Scientist: A glutamate on a helix of our target, a YwpF-like family protein from Bacillaceae, sits against a valine, a leucine and an arginine of the starting antibody Fv.

The target is: MKTFKLVALQFADKHDKPQPVTLLDGLIINKEDGENHWVLEALLDKEYEVMFQRLMMNKETFKVYATISKKSNDPATLSAVVTHITTIGNRISVLMDGLLTERRTNMSEIVLADLIEKGLSGPQLLTQFRLHLQDKKTTRPSAQ

The starting design is: VH: DVQLKQSGPGLVQPSQSLSITCTVSGFSLTDYVVHWVRQSPGKGLEWLGVILRAGPEFYNAAFISRLTISKDNSKSQVFFKMNSLQANDTGIYYCGRQNDGNAIDYWGQGTSVTVSS VL: DIQMTQTTSSLSASLGDRVTISCRASQDISNKLNWYQQKPDGTVKLLIYYASKLQSGVPSRFSGSGSGTDYSLTISNLEQEDIATYFCQQNRALPFTFGGGTKLEIK

Here is the predicted structure of the unmutated complex.
Amino acid sequence: MKTFKLVALQFADKHDKPQPVTLLDGLIINKEDGENHWVLEALLDKEYEVMFQRLMMNKETFKVYATISKKSNDPATLSAVVTHITTIGNRISVLMDGLLTERRTNMSEIVLADLIEKGLSGPQLLTQFRLHLQDKKTTRPSAQ
Amino acid sequence: DVQLKQSGPGLVQPSQSLSITCTVSGFSLTDYVVHWVRQSPGKGLEWLGVILRAGPEFYNAAFISRLTISKDNSKSQVFFKMNSLQANDTGIYYCGRQNDGNAIDYWGQGTSVTVSS
Amino acid sequence: DIQMTQTTSSLSASLGDRVTISCRASQDISNKLNWYQQKPDGTVKLLIYYASKLQSGVPSRFSGSGSGTDYSLTISNLEQEDIATYFCQQNRALPFTFGGGTKLEIK
């Protein structure tokens, strides 16, 4: 199992648009089970309690966007379910099981645009782009 | 003094939109959550939705397709807009502030809304 | 959704009486139960939250009790100003849901 910092969290609204969650602290854990299973722990203000209670009681699956390690990283998309909620004063700790969904096309376009912005072209561009694609096959977005 | 003052039209034609502004004083919208609740003869008190301090909104499933809640923290205003009103949407609409126990401790005066058939 | 039931829709009592209003949830709500007073002019006031906690500024003749699925509001020494409709409400989970209300009248 490999643990990373969860630095931002968003969930999809009724129009499938990201809605920010005020994340006070967080962890995300790769179970490394070959099935893309992750565990998320989010420390949130108690104002979120009744919403996450609804999700937990209904065993409702919902889409989350998790930014891992650095705020500048592209968010990972997960299908999540709430497994536990703990009240800690005026805060809550929310535990979620997540199934990772990858967005390879968006990542490839971002990398390509970045390499072009850095002035790479021709064989150098192709070489660096291939190395990035090979690196993506072996790691999650959160793995530096 | 905590106060929530509501404004908006009292008579609405069918299929039109309802807009209510809840202007708050005595507290900041960056510190408190605001709910919307209505009371109708057919269904009594119904929770409609909420806007959190950071801005996320959550809605009652029965209203989610036609209700939008928003706010302007700098103006101390919360906005309620509901589209496609019908006769059974007639009632009194309230905004309310959430306390530390997730109860609604201060309520607006209510906006009486009549949808003519 | 969690359904809240107040089986008594109207209640008549005399000044000075002790009155109890009941509320039942369709499932356990872990004391996340609030009581509201609605005056005839439509103004709404929180009385009790978390089943038994008295809101600041509310007279001590109001008290709340219960657990699990069954809750009660008690008004001791009934006064004229207590003429109102009383609603229970759960805040265990969204959507918040309300009882049908109990209208209290003075006989």
């Amino acid at each position: 199992m490999k643990t990373f910092k969860l630095v931002a969290l968003q969930f999809a609204d009724k129009h499938d648009k990201p809605q920010p969650v005020t994340l006070l602290d967080g962890l995300i854990i790769n179970k490394e089970d070959g099935e893309n299973h992750w565990v998320l722990e989010a420390l949130l203000d108690k104002e979120y309690e009744v919403m996450f209670q609804r999700l937990m009681m209904n065993k409702e699956t919902f889409k989350v966007y998790a930014t891992i390690s650095k705020k500048s990283n592209d968010p990972a998309t997960l299908s999540a379910v709430v497994t536990h909620i703990t009240t800690i004063g005026n805060r809550i700790s929310v535990l979620m099981d997540g199934l990772l969904t990858e967005r390879r096309t968006n990542m490839s376009e971002i990398v390509l645009a970045d390499l072009i912005e850095k002035g790479l072209s021709g064989p150098q561009l192709l070489t660096q782009f291939r190395l990035h694609l090979q690196d993506k096959k072996t790691t999650r977005p959160s793995a530096q | 003094d905590v106060q929530l003052k509501q404004s908006g039209p009292g008579l609405v034609q069918p299929s039109q939109s309802l807009s209510i502004t809840c202007t708050v004083s005595g507290f900041s919208l960056t510190d408190y959550v605001v709910h919307w609740v209505r009371q109708s003869p057919g269904k009594g008190l119904e929770w409609l939705g909420v806007i959190l301090r950071a801005g996320p909104e959550f809605y009652n499933a029965a209203f989610i397709s036609r209700l939008t809640i928003s706010k302007d923290n700098s103006k101390s205003q919360v906005f309620f807009k509901m589209n496609s009103l019908q006769a059974n949407d007639t009632g009194i609409y309230y905004c309310g502030r959430q306390n530390d126990g997730n109860a609604i401790d201060y309520w607006g005066q209510g906006t009486s809304v009549t949808v003519s058939s | 959704d969690i359904q809240m039931t107040q089986t008594t829709s109207s209640l008549s009592a005399s000044l000075g009486d002790r009155v109890t209003i009941s509320c039942r949830a369709s499932q356990d709500i872990s004391n996340k139960l609030n009581w509201y007073q609605q005056k005839p002019d439509g103004t709404v006031k929180l009385l009790i939250y978390y089943a038994s906690k008295l809101q600041s500024g509310v007279p001590s003749r109001f008290s709340g009790s219960g657990s699990g699925t069954d809750y009660s509001l008690t008004i001791s020494n009934l006064e004229q100003e207590d003429i109102a409709t009383y609603f229970c409400q759960q805040n265990r989970a969204l959507p918040f849901t309300f009882g049908g209300g109990t209208k209290l009248e003075i006989k």

How should I picture the site?

Colleague: That glutamate is Glu47. Target residues go unprefixed, while H: and L: mark the binder's heavy and light chains, each numbered sequentially rather than by an antibody scheme. H:Arg53 forms salt bridges with Asp45 and Glu47, and L:Lys32 pairs with Glu49. Further along the helix, Val50 and Met51 meet hydrophobic binder side chains. Every structure and effect on binding here is a computed prediction, presumably a sensible guess, and none is a measurement.

Scientist: What happens in the opening round, with H:Gly101→Asp/L:Arg92→Lys?

Colleague: Predicted binding is stronger, and both edits are carried forward. The glycine in CDR-H3 has no lasting contact, whereas the aspartate offers a negative charge to Lys46 and forms a salt bridge. Neighbouring H:Asn102 also settles against Val50. In CDR-L3, the arginine only grazes Val50, Gln53 and Met57, and the lysine grazes the first two. The salt bridge seems the likelier cause, though this round alone cannot separate the edits.

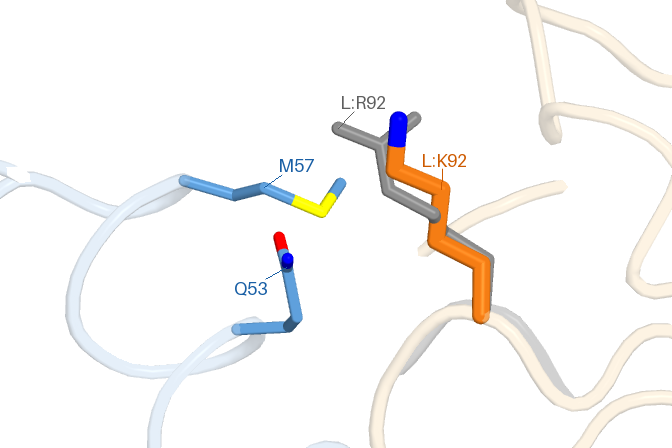
L:Arg92→Lys near Gln53 and Met57, with the old side chain gray, the new one orange and target residues blue. The close-ups each come from a single predicted structure, whose polar contacts are dashed; the discussion ignores those that don't recur across predictions.

Scientist: How about H:Tyr59→Thr?

Colleague: It comes out behind the best design so far in the prediction. This CDR-H2 tyrosine lies against Lys14, on a target loop, and makes a backbone hydrogen bond to Arg54. Threonine holds neither contact steadily. It is probably too short to replace a ring resting on the lysine's long side chain, so tyrosine stays.

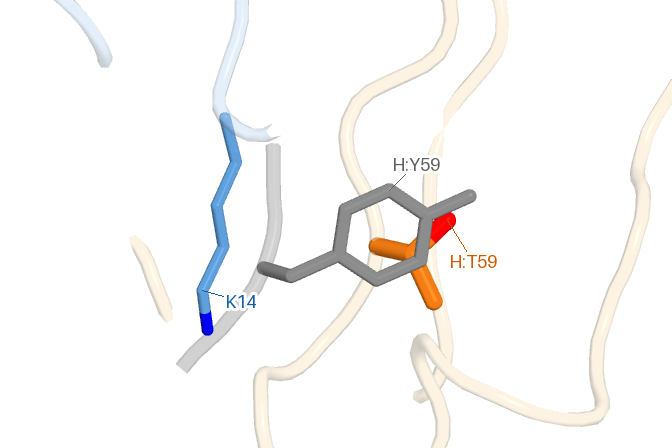
H:Tyr59→Thr beside the target's Lys14.

Scientist: And its neighbour, H:Phe58→Trp?

Colleague: Predicted affinity is essentially unchanged. Phenylalanine touches Phe11 and Met51, while tryptophan touches Met51 and Leu55. The larger ring appears to trade one hydrophobic partner for another of similar worth, and phenylalanine is kept.

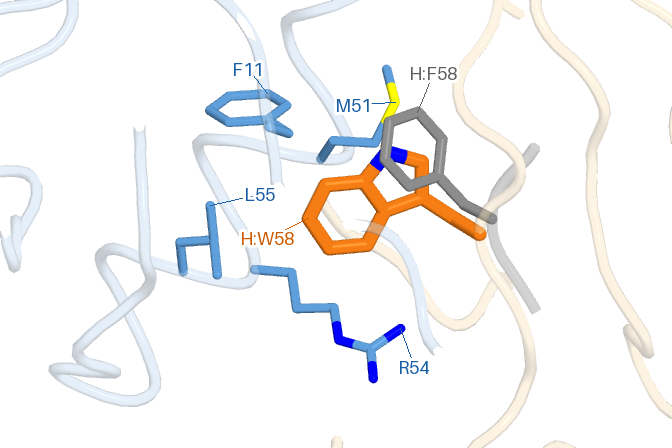
H:Phe58→Trp among the target's Phe11, Met51, Arg54 and Leu55.

Scientist: What does H:Pro56→Phe do in the same loop?

Colleague: Predicted affinity falls, so proline remains. Proline rests on Phe11, and the new ring keeps that contact while reaching Asp13 and Gln19. However, H:Phe58 loses its own hold on Phe11. Hydrophobic bulk against polar residues may be poor compensation, and the loop may also miss proline's rigidity.

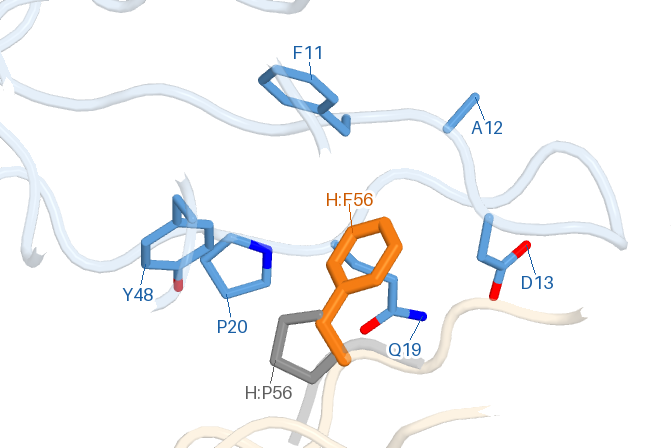
H:Pro56→Phe with target residues including Phe11, Asp13 and Gln19.

Scientist: What about L:Lys92→Arg, restoring the starting residue?

Colleague: The two come out about level in the prediction, and lysine stays. Arginine leans on Met57, where lysine only brushes Val50 and Gln53, but either long, positive side chain seems acceptable. This variant differs from the start only by H:Asp101, so it points to the aspartate as the source of the earlier gain.

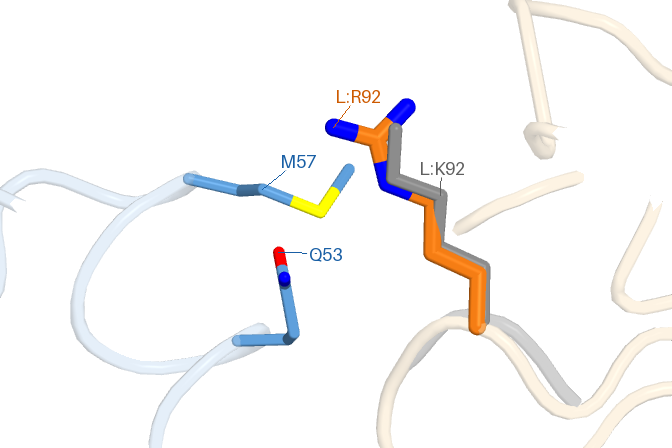
L:Lys92→Arg near the target's Gln53 and Met57.

Scientist: How does H:Tyr59→Thr/L:Lys32→Arg fare?

Colleague: Predicted binding is weaker, and neither edit is kept. In CDR-L1, arginine preserves the salt bridge to Glu49 and adds a hydrogen bond to Thr87. H:Glu57 also gains a salt bridge with Lys14. Yet threonine only skims Lys14 and lacks the bond to Arg54. Since it is unfavorable alone, it plausibly carries the cost here too, leaving the arginine's own effect unknown.

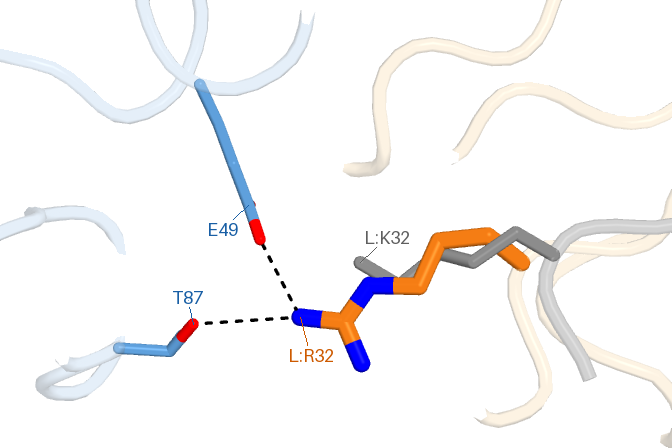
L:Lys32→Arg with the target's Glu49 and Thr87.

Scientist: And H:Tyr59→Asp/L:Ala93→Tyr?

Colleague: That pair comes out far behind in the prediction and is dropped. Beforehand, H:Tyr59 contacts Lys14 and Arg54, and L:Ala93 in CDR-L3 nestles against Gln53 and Arg54. Afterwards, neither new residue can be placed reliably, so there are no contacts to explain the result or to divide the blame.

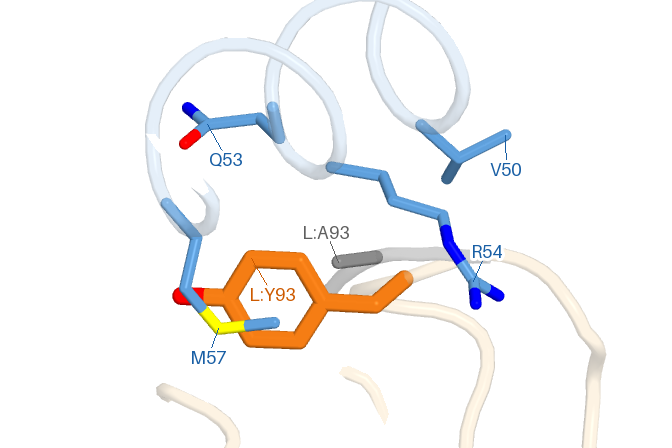
L:Ala93→Tyr with the target's Val50, Gln53, Arg54 and Met57.

Scientist: What does L:Ala93→Leu do by itself?

Colleague: Predicted affinity falls. Leucine retains alanine's contacts with Gln53 and Arg54 and extends to Met57, but the framework residue L:Ile2 loses Met57. The longer side chain may simply displace a neighbour from surface the binder already covers. Alanine stays.

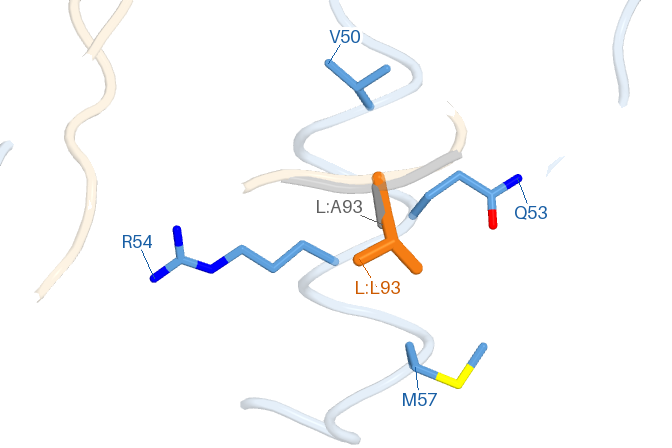
L:Ala93→Leu beside the target's Val50, Gln53, Arg54 and Met57.

Scientist: Back in CDR-H2, what about H:Leu52→Phe?

Colleague: It comes out ahead in the prediction and becomes the best design so far. Leucine lies against Glu47 and Tyr48, and phenylalanine covers both plus Met51. Around it, H:Gly55 gains a backbone hydrogen bond to Tyr48, H:Pro56 meets Met51, and H:Phe58 exchanges Phe11 for Arg54. A broad, flat ring suits tyrosine and methionine as neighbours, and it probably helps seat the whole loop against the helix.

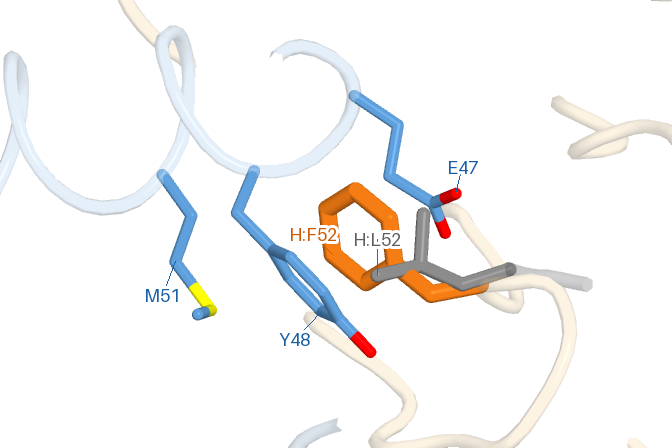
H:Leu52→Phe with the target's Glu47, Tyr48 and Met51.

Scientist: With that in place, how does H:Pro56→Val/L:Leu94→Gly do?

Colleague: Binding is predicted to be weaker, so both are set aside. Valine touches Gln19 and Met51, just as proline now does. Glycine keeps the hydrogen bond between its backbone and that of Val50, but has no side chain to replace leucine on Val50 and Met51. Elsewhere, H:Phe58 picks up Val50 and H:Tyr59 bonds to Arg54, while H:Gly55 loses Tyr48 and H:Asn102 loses Val50. Stripping leucine from the hydrophobic patch is a likely cost, although neither edit is isolated.

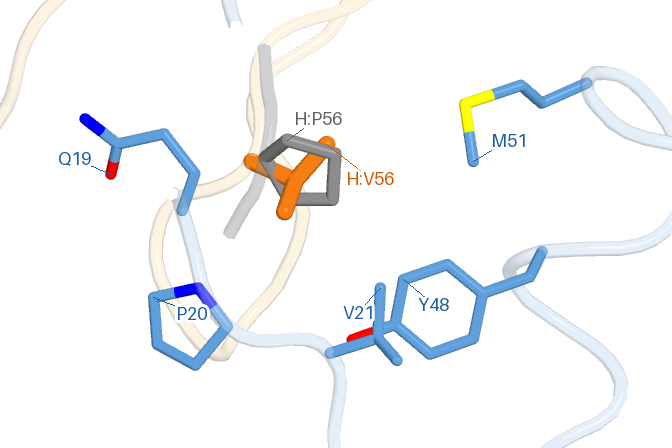
H:Pro56→Val with target residues including Gln19, Tyr48 and Met51.

Scientist: What comes of H:Asp101→Glu/H:Asn102→Asp in CDR-H3?

Colleague: The prediction puts it behind, and the existing pair stays. Glutamate maintains the salt bridge to Lys46. The new aspartate still touches Val50, but loses asparagine's hydrogen bond to the Lys46 backbone and brings a negative charge close to Glu49. Asparagine's amide can donate a hydrogen bond where a carboxylate cannot, so that loss and the repulsion could explain the result. H:Pro56 also slips off Met51, and H:Tyr59 off Lys14.

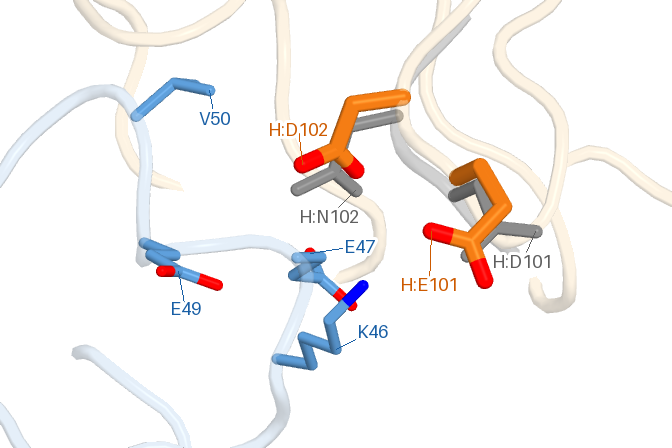
H:Asp101→Glu/H:Asn102→Asp near the target's Lys46, Glu47, Glu49 and Val50.

Scientist: And H:Gln98→Tyr, in that same loop?

Colleague: Predicted binding is weaker, so glutamine is retained. It makes only glancing contact with Glu47, and tyrosine does little more at Val50. The larger changes are nearby: H:Asp101 loses its salt bridge, and H:Asn102 loses both Lys46 and Val50. The bulky ring presumably disturbs the loop, and a new salt bridge between L:Asp1 and Arg54 apparently cannot make up for it.

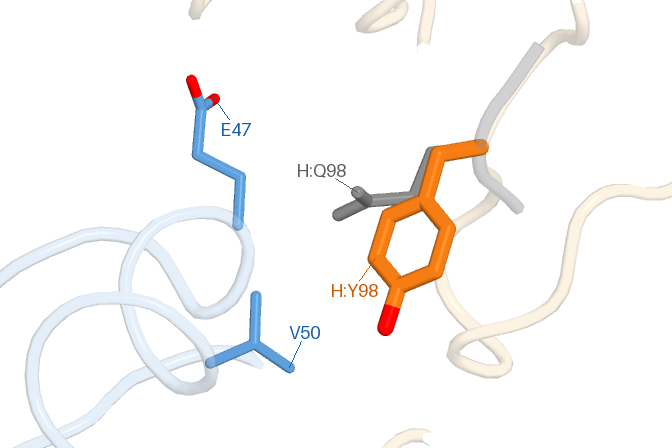
H:Gln98→Tyr near the target's Glu47 and Val50.

Scientist: What about L:Ala93→Lys/L:Phe96→Trp in CDR-L3?

Colleague: Predicted affinity falls, and neither is adopted. Alanine at this stage touches just Gln53. Lysine adds Arg54, Met57 and a hydrogen bond to Asn58, while tryptophan sits on Val50 as phenylalanine does. L:Lys92 gains Met57 and L:Leu94 gains Arg54. Against that, L:Ile2 loses Met57, and both H:Asp101 and H:Asn102 let go of Lys46. The added light-chain contacts seem to cost more valuable ones, though either edit could be responsible.

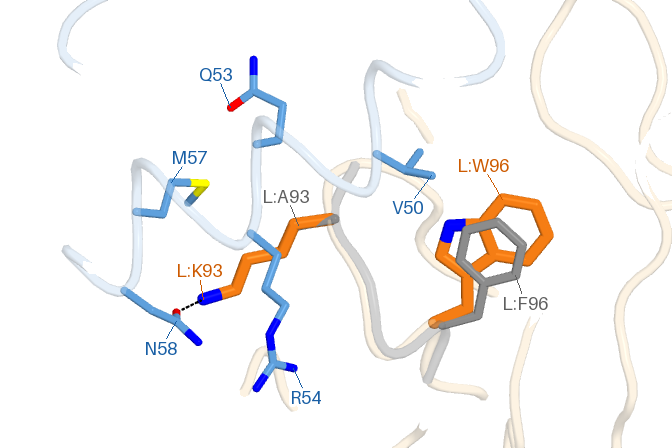
L:Ala93→Lys/L:Phe96→Trp with the target's Val50, Gln53, Arg54, Met57 and Asn58.

Scientist: How does H:Gln98→Tyr/L:Ala93→Gln turn out?

Colleague: Predicted binding is much weaker, and the pair is discarded. Tyrosine again trades a faint touch on Glu47 for one on Val50, with the same losses at H:Asp101 and H:Asn102. L:Gln93 reaches beyond Gln53 to Arg54 and Met57. The drop exceeds that for tyrosine alone, suggesting the glutamine adds a penalty in this setting, though its contacts do not show why.

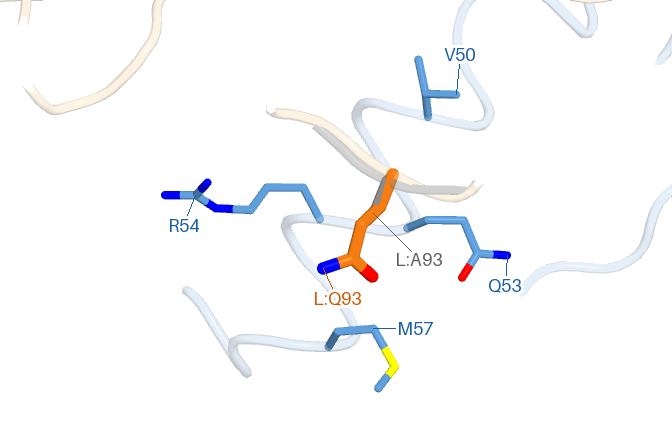
L:Ala93→Gln beside the target's Val50, Gln53, Arg54 and Met57.

Scientist: Which design is best overall?

Colleague: The one carrying H:Leu52→Phe/H:Gly101→Asp/L:Arg92→Lys. It comes out far ahead of the start in the prediction, with a confidently modelled interface.

Its sequence is: VH: DVQLKQSGPGLVQPSQSLSITCTVSGFSLTDYVVHWVRQSPGKGLEWLGVIFRAGPEFYNAAFISRLTISKDNSKSQVFFKMNSLQANDTGIYYCGRQNDDNAIDYWGQGTSVTVSS VL: DIQMTQTTSSLSASLGDRVTISCRASQDISNKLNWYQQKPDGTVKLLIYYASKLQSGVPSRFSGSGSGTDYSLTISNLEQEDIATYFCQQNKALPFTFGGGTKLEIK

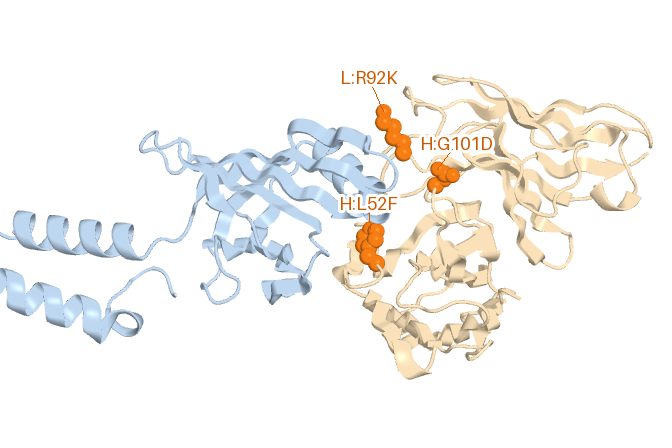
The whole final complex, with the target pale blue, the binder pale orange and side chains that differ from the start as orange spheres.

Scientist: So what does this target want from a binder?

Colleague: The predictions favor matched charges around the start of the helix: H:Asp101 against Lys46, alongside H:Arg53 against Asp45 and Glu47 and L:Lys32 against Glu49, both present from the outset. Beside them, a neutral hydrogen-bond donor appears to suit H:Asn102. They also favor hydrophobic cover for Tyr48, Val50 and Met51, with an aromatic ring at H:Phe52, supported by H:Pro56, H:Phe58, L:Leu94 and L:Phe96. At Lys14, they prefer the ring of H:Tyr59.

Tryptophan is tolerated in place of H:Phe58, as is arginine in place of L:Lys92. The predictions go against large rings replacing H:Pro56 or H:Gln98, enlarging L:Ala93 and shortening H:Tyr59. Paired edits also caution against trimming L:Leu94 or placing an acid near Glu49. Throughout, a side chain's extra contacts have to be weighed against those its neighbours lose.